A tryptophan on a helix near the C-terminus marks this site on the bacterial DNA protection during starvation protein 2. A lysine, a methionine and an alanine lie along the same helix, and beside it a proline-containing loop leads into a helix bearing serine and leucines. All structures and binding effects described here come from computation, and none has been measured in a laboratory.

Target sequence: MTTVNKLTVVLANSYTLYLKTHNYHWNVTGPSFKSLHDLFEVQYTELATAVDDIAERIRALDAYAPGSFSEFLKLTTLNEAKAGITAEEMLEDMIDSQTALIVSLNDALSSAQDDEDEVTAGILGERLSVHEKARWMLKASK

Starting minibinder, 65 residues: NRSSDRLLEAEIAIFKANVKAARGPDETRRARIDFLVELGAIPIDDAHYRRADQAMEEIERTYGQ

Folding the sequences together gives this model.
Amino acid sequence: MTTVNKLTVVLANSYTLYLKTHNYHWNVTGPSFKSLHDLFEVQYTELATAVDDIAERIRALDAYAPGSFSEFLKLTTLNEAKAGITAEEMLEDMIDSQTALIVSLNDALSSAQDDEDEVTAGILGERLSVHEKARWMLKASK
Amino acid sequence: NRSSDRLLEAEIAIFKANVKAARGPDETRRARIDFLVELGAIPIDDAHYRRADQAMEEIERTYGQ
Repeated sequence: MTTVNKLTVVLANSYTLYLKTHNYHWNVTGPSFKSLHDLFEVQYTELATAVDDIAERIRALDAYAPGSFSEFLKLTTLNEAKAGITAEEMLEDMIDSQTALIVSLNDALSSAQDDEDEVTAGILGERLSVHEKARWMLKASK
Repeated sequence: NRSSDRLLEAEIAIFKANVKAARGPDETRRARIDFLVELGAIPIDDAHYRRADQAMEEIERTYGQ
């Protein structure tokens, strides 16, 4: 159950990050508009497939996968998107959000390893690799 | 593997050309972000990551503002 609970937090964080990244894709302005617009699109597009993998692993563990905004807001450790901020502020918030998600992924990975759940650990290891790359890309875009 | 190596080196070459052509820090930053977007489409490992990071640093130092 602890691994399922931590996967559920990862799911909520992933959906929160998806919506935030999508929102910044819509709202980014400035001299790097097109490039940041495309960078955010790459990242939220990848997240859209990832949330399915996480939710289906929760289901494979015989647990309910949450799927409403109110459930996600209760579970997430991320802040929601900020309105009226600059591209640089969006990048900083994205970096912070990736970091919070990486923390939740490491926490879930530790739990899966303690449970000897190699399938869940494998999924979480792959997610960590993707999110560490995404965070590096955001930092390099400053 | 070999295909990813070639794709990465092709994108580095494009990035280098774009930095050389850039007419200020905004265009240099745009070139860097465009390079990062293209890397998102390549299956890269930690070695590719380090290669890309080193290339950005060296090219911008040599040819940037």

The binder's second helix runs across the site, from target Pro31 to target Trp136, while its third helix gathers around that tryptophan. Each round tests an edit against the baseline, the best design so far, which at first is the starting sequence.

Round 1 makes M56L in the third helix, and predicted affinity falls sharply. Binder Met56 rests against target Trp136, whereas the leucine variant has no reliable placement on the target. Leucine is hydrophobic too, but it is shorter and branched, so it may fit against the ring less easily than flexible methionine.

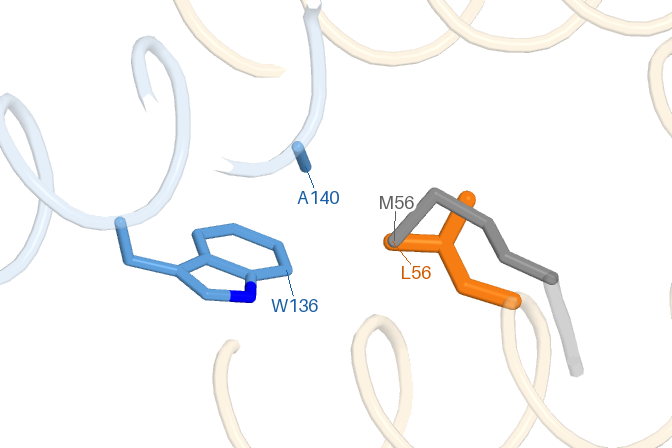
M56L beside target Trp136 and Ala140, with the old side chain in gray, the new one in orange and target residues in blue. The close-ups each come from a single predicted structure, whose polar contacts are dashed; the text follows the consensus of the predictions, so the two can differ.

With D34R, in the second helix, round 2 is inferior by the score. Binder Asp34 hydrogen-bonds to target Ser35, and a short carboxylate is a natural acceptor for a serine hydroxyl. Arginine is much longer and is a donor, so it probably cannot reproduce that bond, although the variant's pose is too uncertain to tell.

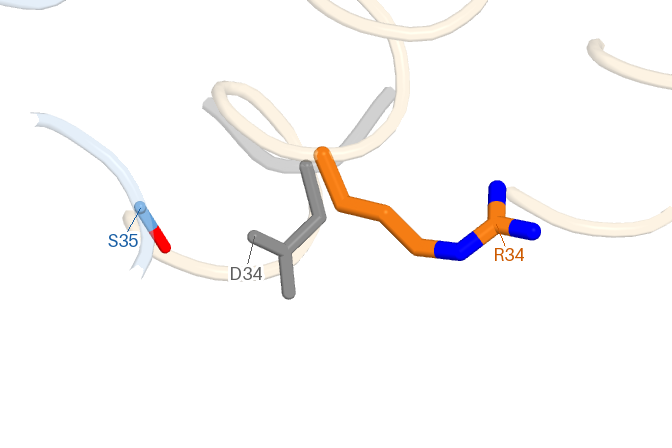
D34R shown with target Ser35.

Round 3 tries D26L, early in the second helix, and the modelled interface deteriorates badly. Binder Asp26 lies against target Pro31. Leucine might seem a good partner for a proline ring, yet no dependable pose emerges. Aspartate's small size, or its tendency to stabilize the beginning of a helix, may matter more than added hydrophobic surface.

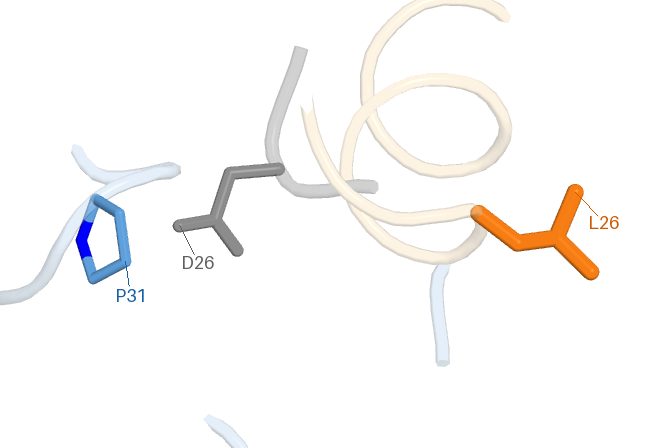
D26L near target Pro31, with the variant laid onto the earlier design's pose.

In round 4, R30N in the second helix greatly improves predicted binding. Binder Arg30 only grazes target Ser35. Asn30 instead hydrogen-bonds to the backbone of target Pro31 and to Ser32, and sits snugly against that serine. The short amide appears to put its polar atoms at just the distance this loop needs. Elsewhere, binder Met56 loses its contact with target Trp136. R30N is carried into the baseline.

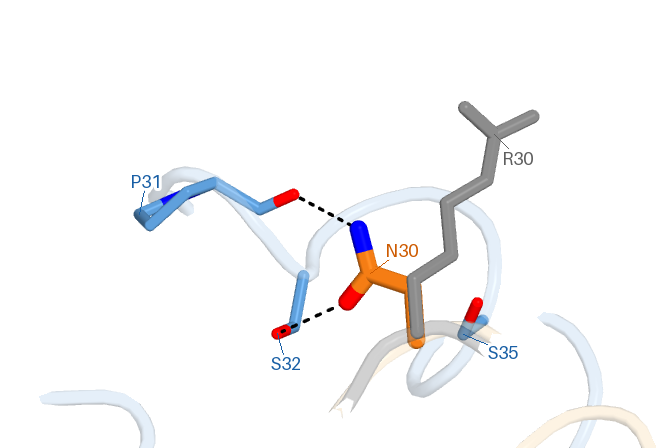
R30N with target Pro31, Ser32 and Ser35.

Round 5 introduces D26F, which is far inferior to the new baseline by the score. A bulky ring replaces the binder aspartate that touches target Pro31, and the variant cannot be placed with confidence. Together with D26L, this suggests that larger hydrophobic side chains do not suit this end of the helix.

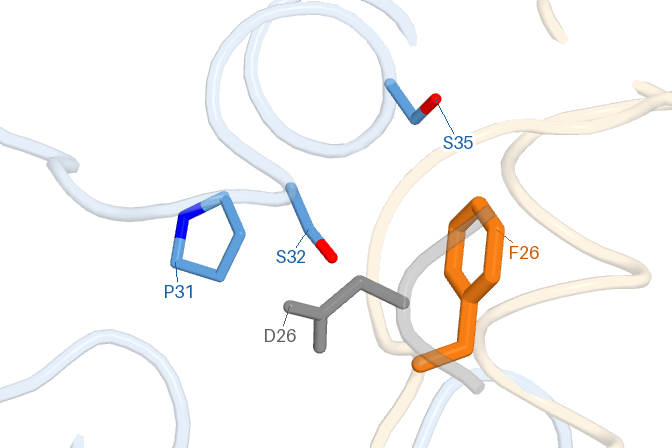
D26F overlaid on the earlier design's pose, with target Pro31, Ser32 and Ser35.

The edit in round 6 is L36Q, in the second helix, and predicted affinity falls steeply. Binder Leu36 nestles among target Trp136, Met137 and Ala140, and glutamine reaches the same residues. The likely difference is chemical: an amide gives up water to enter this nonpolar patch and gains no evident hydrogen bond in return.

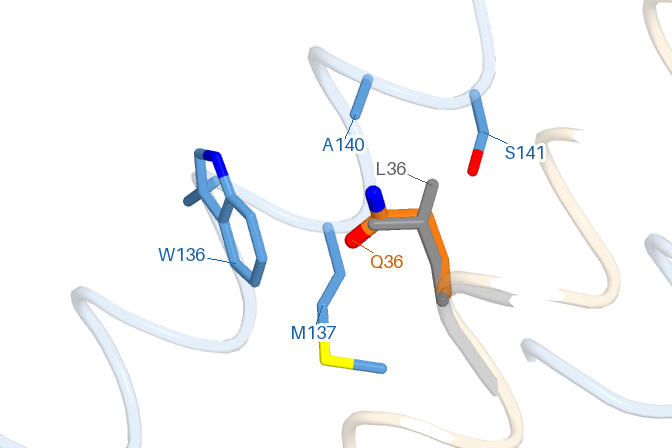
L36Q among target Trp136, Met137, Ala140 and Ser141.

Round 7 tests N30Q, and predicted binding is greatly reduced. Binder Asn30 bonds to target Ser32 and the Pro31 backbone, while the glutamine variant yields no trustworthy pose. The amide is retained but sits one carbon farther out. Since the long arginine also ranks far below asparagine, reach seems to matter as much as polarity here.

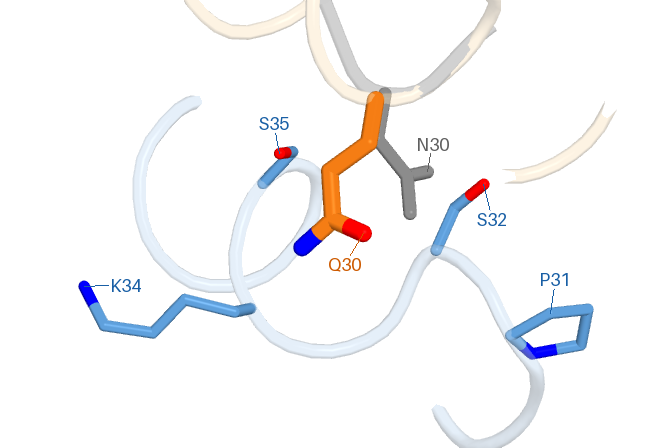
N30Q with target Pro31, Ser32, Lys34 and Ser35.

Under L36F, in round 8, the modelled interface deteriorates severely. Phenylalanine keeps the leucine's contacts with target Trp136, Met137 and Ala140, but the surroundings change. Binder Arg29 loses its salt bridge to target Glu88 and its hydrogen bond to the Ser141 backbone, and binder Arg32 loses its bond to the backbone of target Lys142. These arginines gain packing against target Ser141 and Ala140, respectively, and binder Asp46 gains a salt bridge to target Lys133. The larger ring may be shifting the helix at a cost these gains cannot repay.

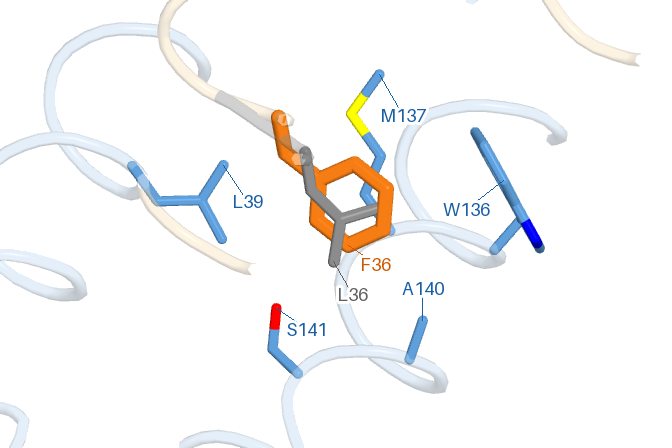
L36F among target Leu39, Trp136, Met137, Ala140 and Ser141.

Round 9 places D53I in the third helix, and predicted affinity falls a long way. Binder Asp53 both touches and hydrogen-bonds to target Trp136, presumably at the indole NH. Isoleucine keeps only the packing. Binder Arg29 also loses its bonds to target Glu88 and Ser141, and a backbone hydrogen bond from binder Leu39 to target Lys133 disappears. The aspartate may therefore help to position the whole binder.

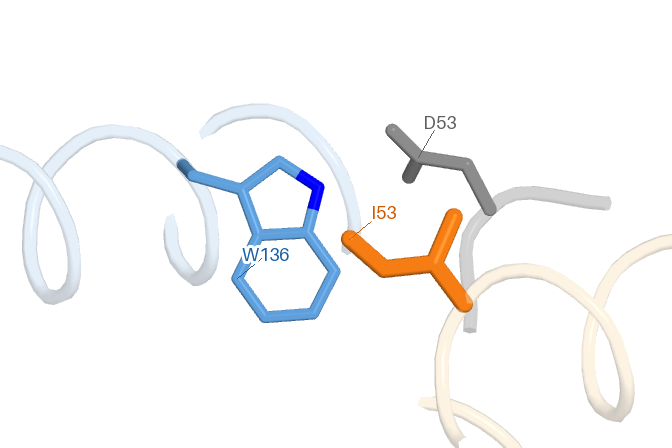
D53I beside target Trp136.

I33H, in the middle of the second helix, leaves round 10 far inferior by the score. Binder Ile33 fits among target Ser35, Leu36, Leu39 and Ser141, bridging the neighboring helices. The histidine variant has no reliable pose, plausibly because a flat, polar ring is a poor match for a leucine-lined hollow.

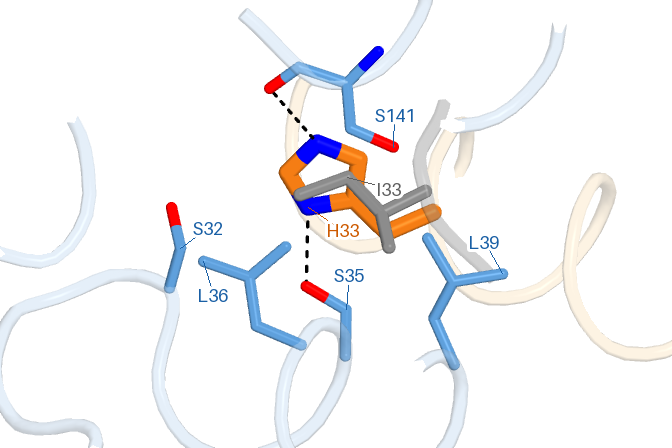
I33H with target Ser32, Ser35, Leu36, Leu39 and Ser141.

In round 11, Y49D in the third helix strongly reduces predicted binding. Binder Tyr49 leans on target Lys133 and Trp136. Aspartate could in principle pair with the lysine, but no convincing placement is found. Exchanging a broad ring for a small charged group probably removes useful nonpolar cover from the tryptophan.

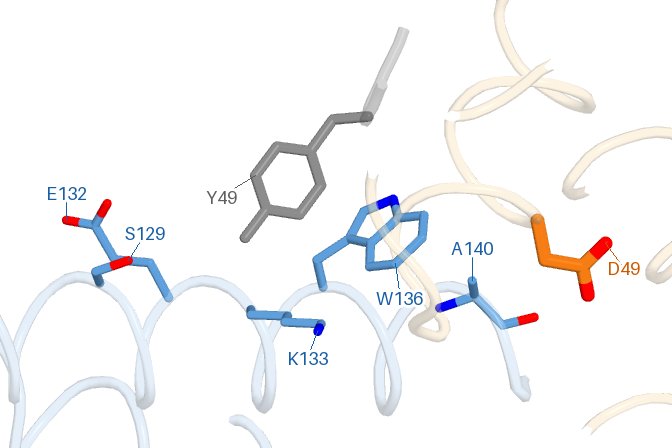
Y49D laid onto the earlier design's pose, with target Ser129, Glu132, Lys133, Trp136 and Ala140.

Round 12 makes I33L, and the modelled interface deteriorates markedly. The new leucine still meets target Ser35, Leu36 and Ser141 but misses target Leu39, and binder Leu36 loses touch with target Met137. Size and hydrophobicity hardly change, so the result points to shape: isoleucine's branch close to the backbone seems to fill this hollow in a way that neither leucine nor histidine does.

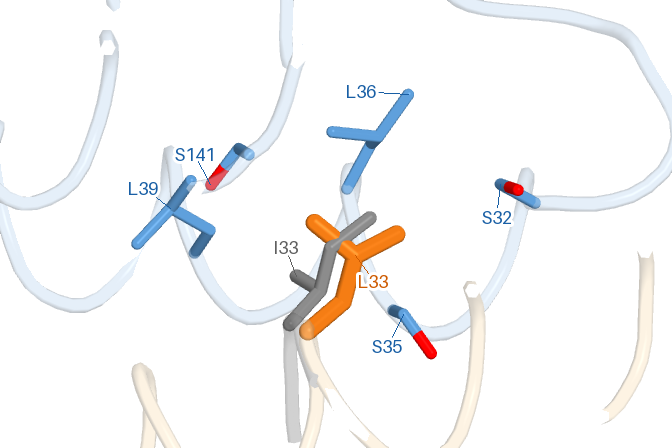
I33L with target Ser32, Ser35, Leu36, Leu39 and Ser141.

Round 13 brings D45S, in the loop between the second and third helices, and predicted affinity rises. Neither aspartate nor serine at this binder position makes a lasting contact with the target, so contacts do not explain the gain. An effect on the loop's conformation is possible. D45S joins R30N in the baseline.

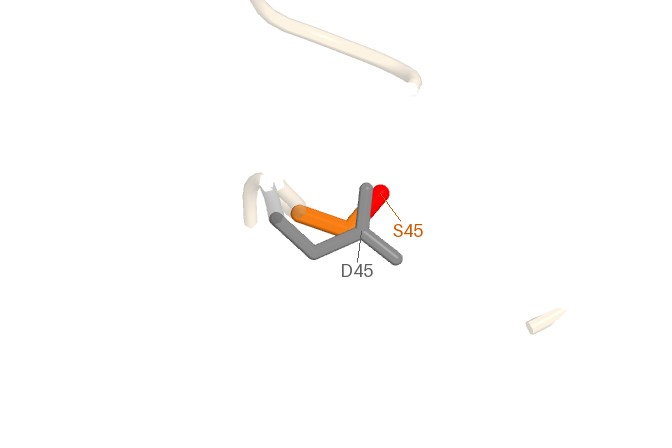
D45S in the binder loop, with no target residue close enough to be drawn.

With Y49I, round 14 is superior by the score. Binder Tyr49 touches target Lys133 and Trp136, whereas Ile49 touches only the tryptophan, and a backbone hydrogen bond from binder Gly40 to that lysine is lost as well. These losses do not account for a gain. Read alongside Y49D, the result suggests that the position needs nonpolar surface and that a compact side chain supplies it more comfortably than tyrosine. Y49I is added to the baseline.

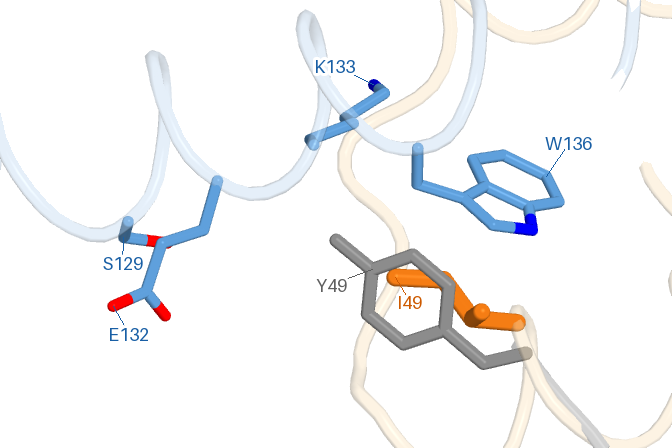
Y49I with target Ser129, Glu132, Lys133 and Trp136.

Round 15 tries L39V, late in the second helix, and predicted binding is essentially unchanged. Like binder Leu39, valine rests on target Trp136, while the backbone hydrogen bond to target Lys133 passes from this position to binder Gly40. Binder Leu36 parts from target Met137, and binder Val37 from target Asp38. The small rearrangements appear to balance, and the baseline keeps leucine.

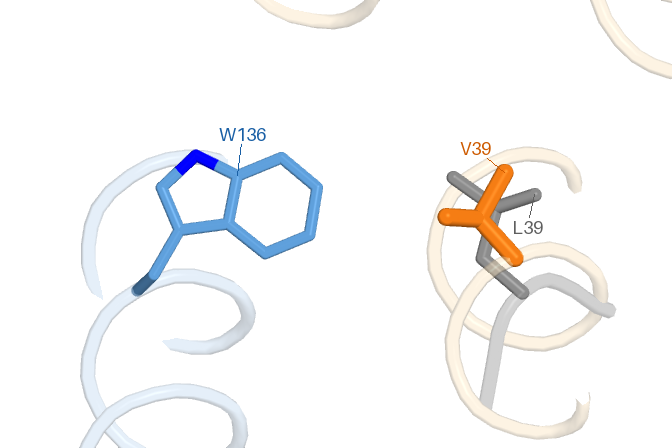
L39V beside target Trp136.

In round 16, the loop edit I42L leaves predicted affinity about level. Binder Ile42 hydrogen-bonds to target Lys133 through its backbone, and Leu42 does the same. A main-chain contact plausibly cares little which of these similar side chains is attached. The edit is not carried forward.

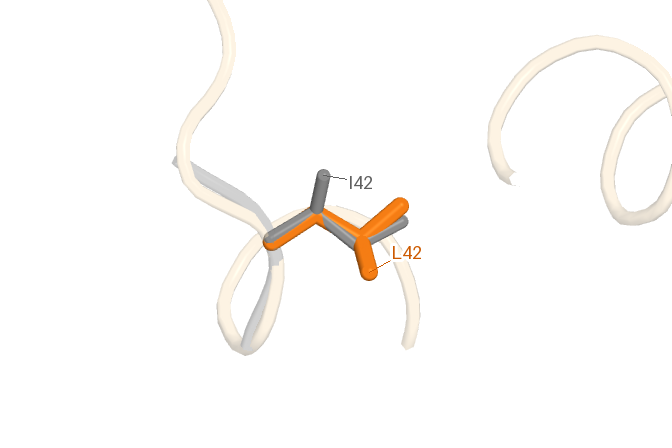
I42L in the binder loop, with no target residue near enough to be shown.

The best design overall is R30N+D45S+Y49I, which is far superior to the start by the score and has a confidently modelled interface.

Its sequence: NRSSDRLLEAEIAIFKANVKAARGPDETRNARIDFLVELGAIPISDAHIRRADQAMEEIERTYGQ

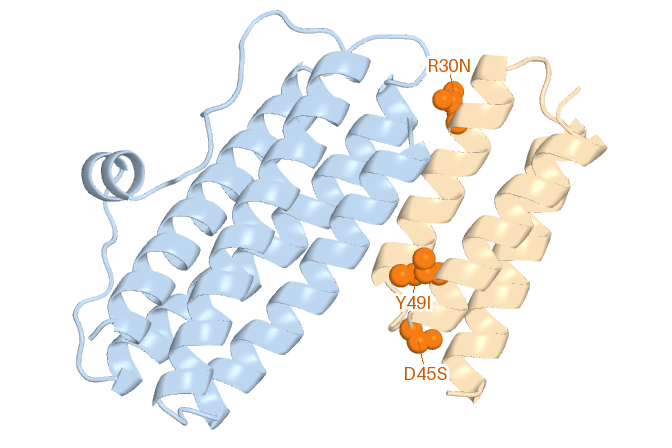
The whole final complex, with the target in pale blue, the binder in pale orange and the side chains of R30N+D45S+Y49I as orange spheres.

The predictions favor a binder that surrounds target Trp136 with mostly aliphatic side chains, here Leu36, Leu39, Ile44, Ile49 and Ala52, and offers it a hydrogen bond from Asp53. Fit matters especially along the second helix, where binder position 33 prefers isoleucine and position 36 leucine, with Val37 covering target Leu39 alongside. Binder Met56 is preferred to leucine, though that comparison precedes the loss of its tryptophan contact.

Around target Pro31, Ser32 and Ser35, the predictions favor short polar side chains on the binder: Asp26, Asn30 and Asp34. Binder Arg29 and Arg32, neither edited here, bond to the target's C-terminal backbone, and Arg29 also pairs with target Glu88. Binder positions 39 and 42 tolerate the conservative edits tried, and serine is preferred to aspartate at 45. The binder changes to avoid are large hydrophobic groups at 26, longer side chains at 30 or 34, a different shape at 33, an amide or aromatic ring at 36, aspartate at 49, and removal of the hydrogen-bond acceptor at 53.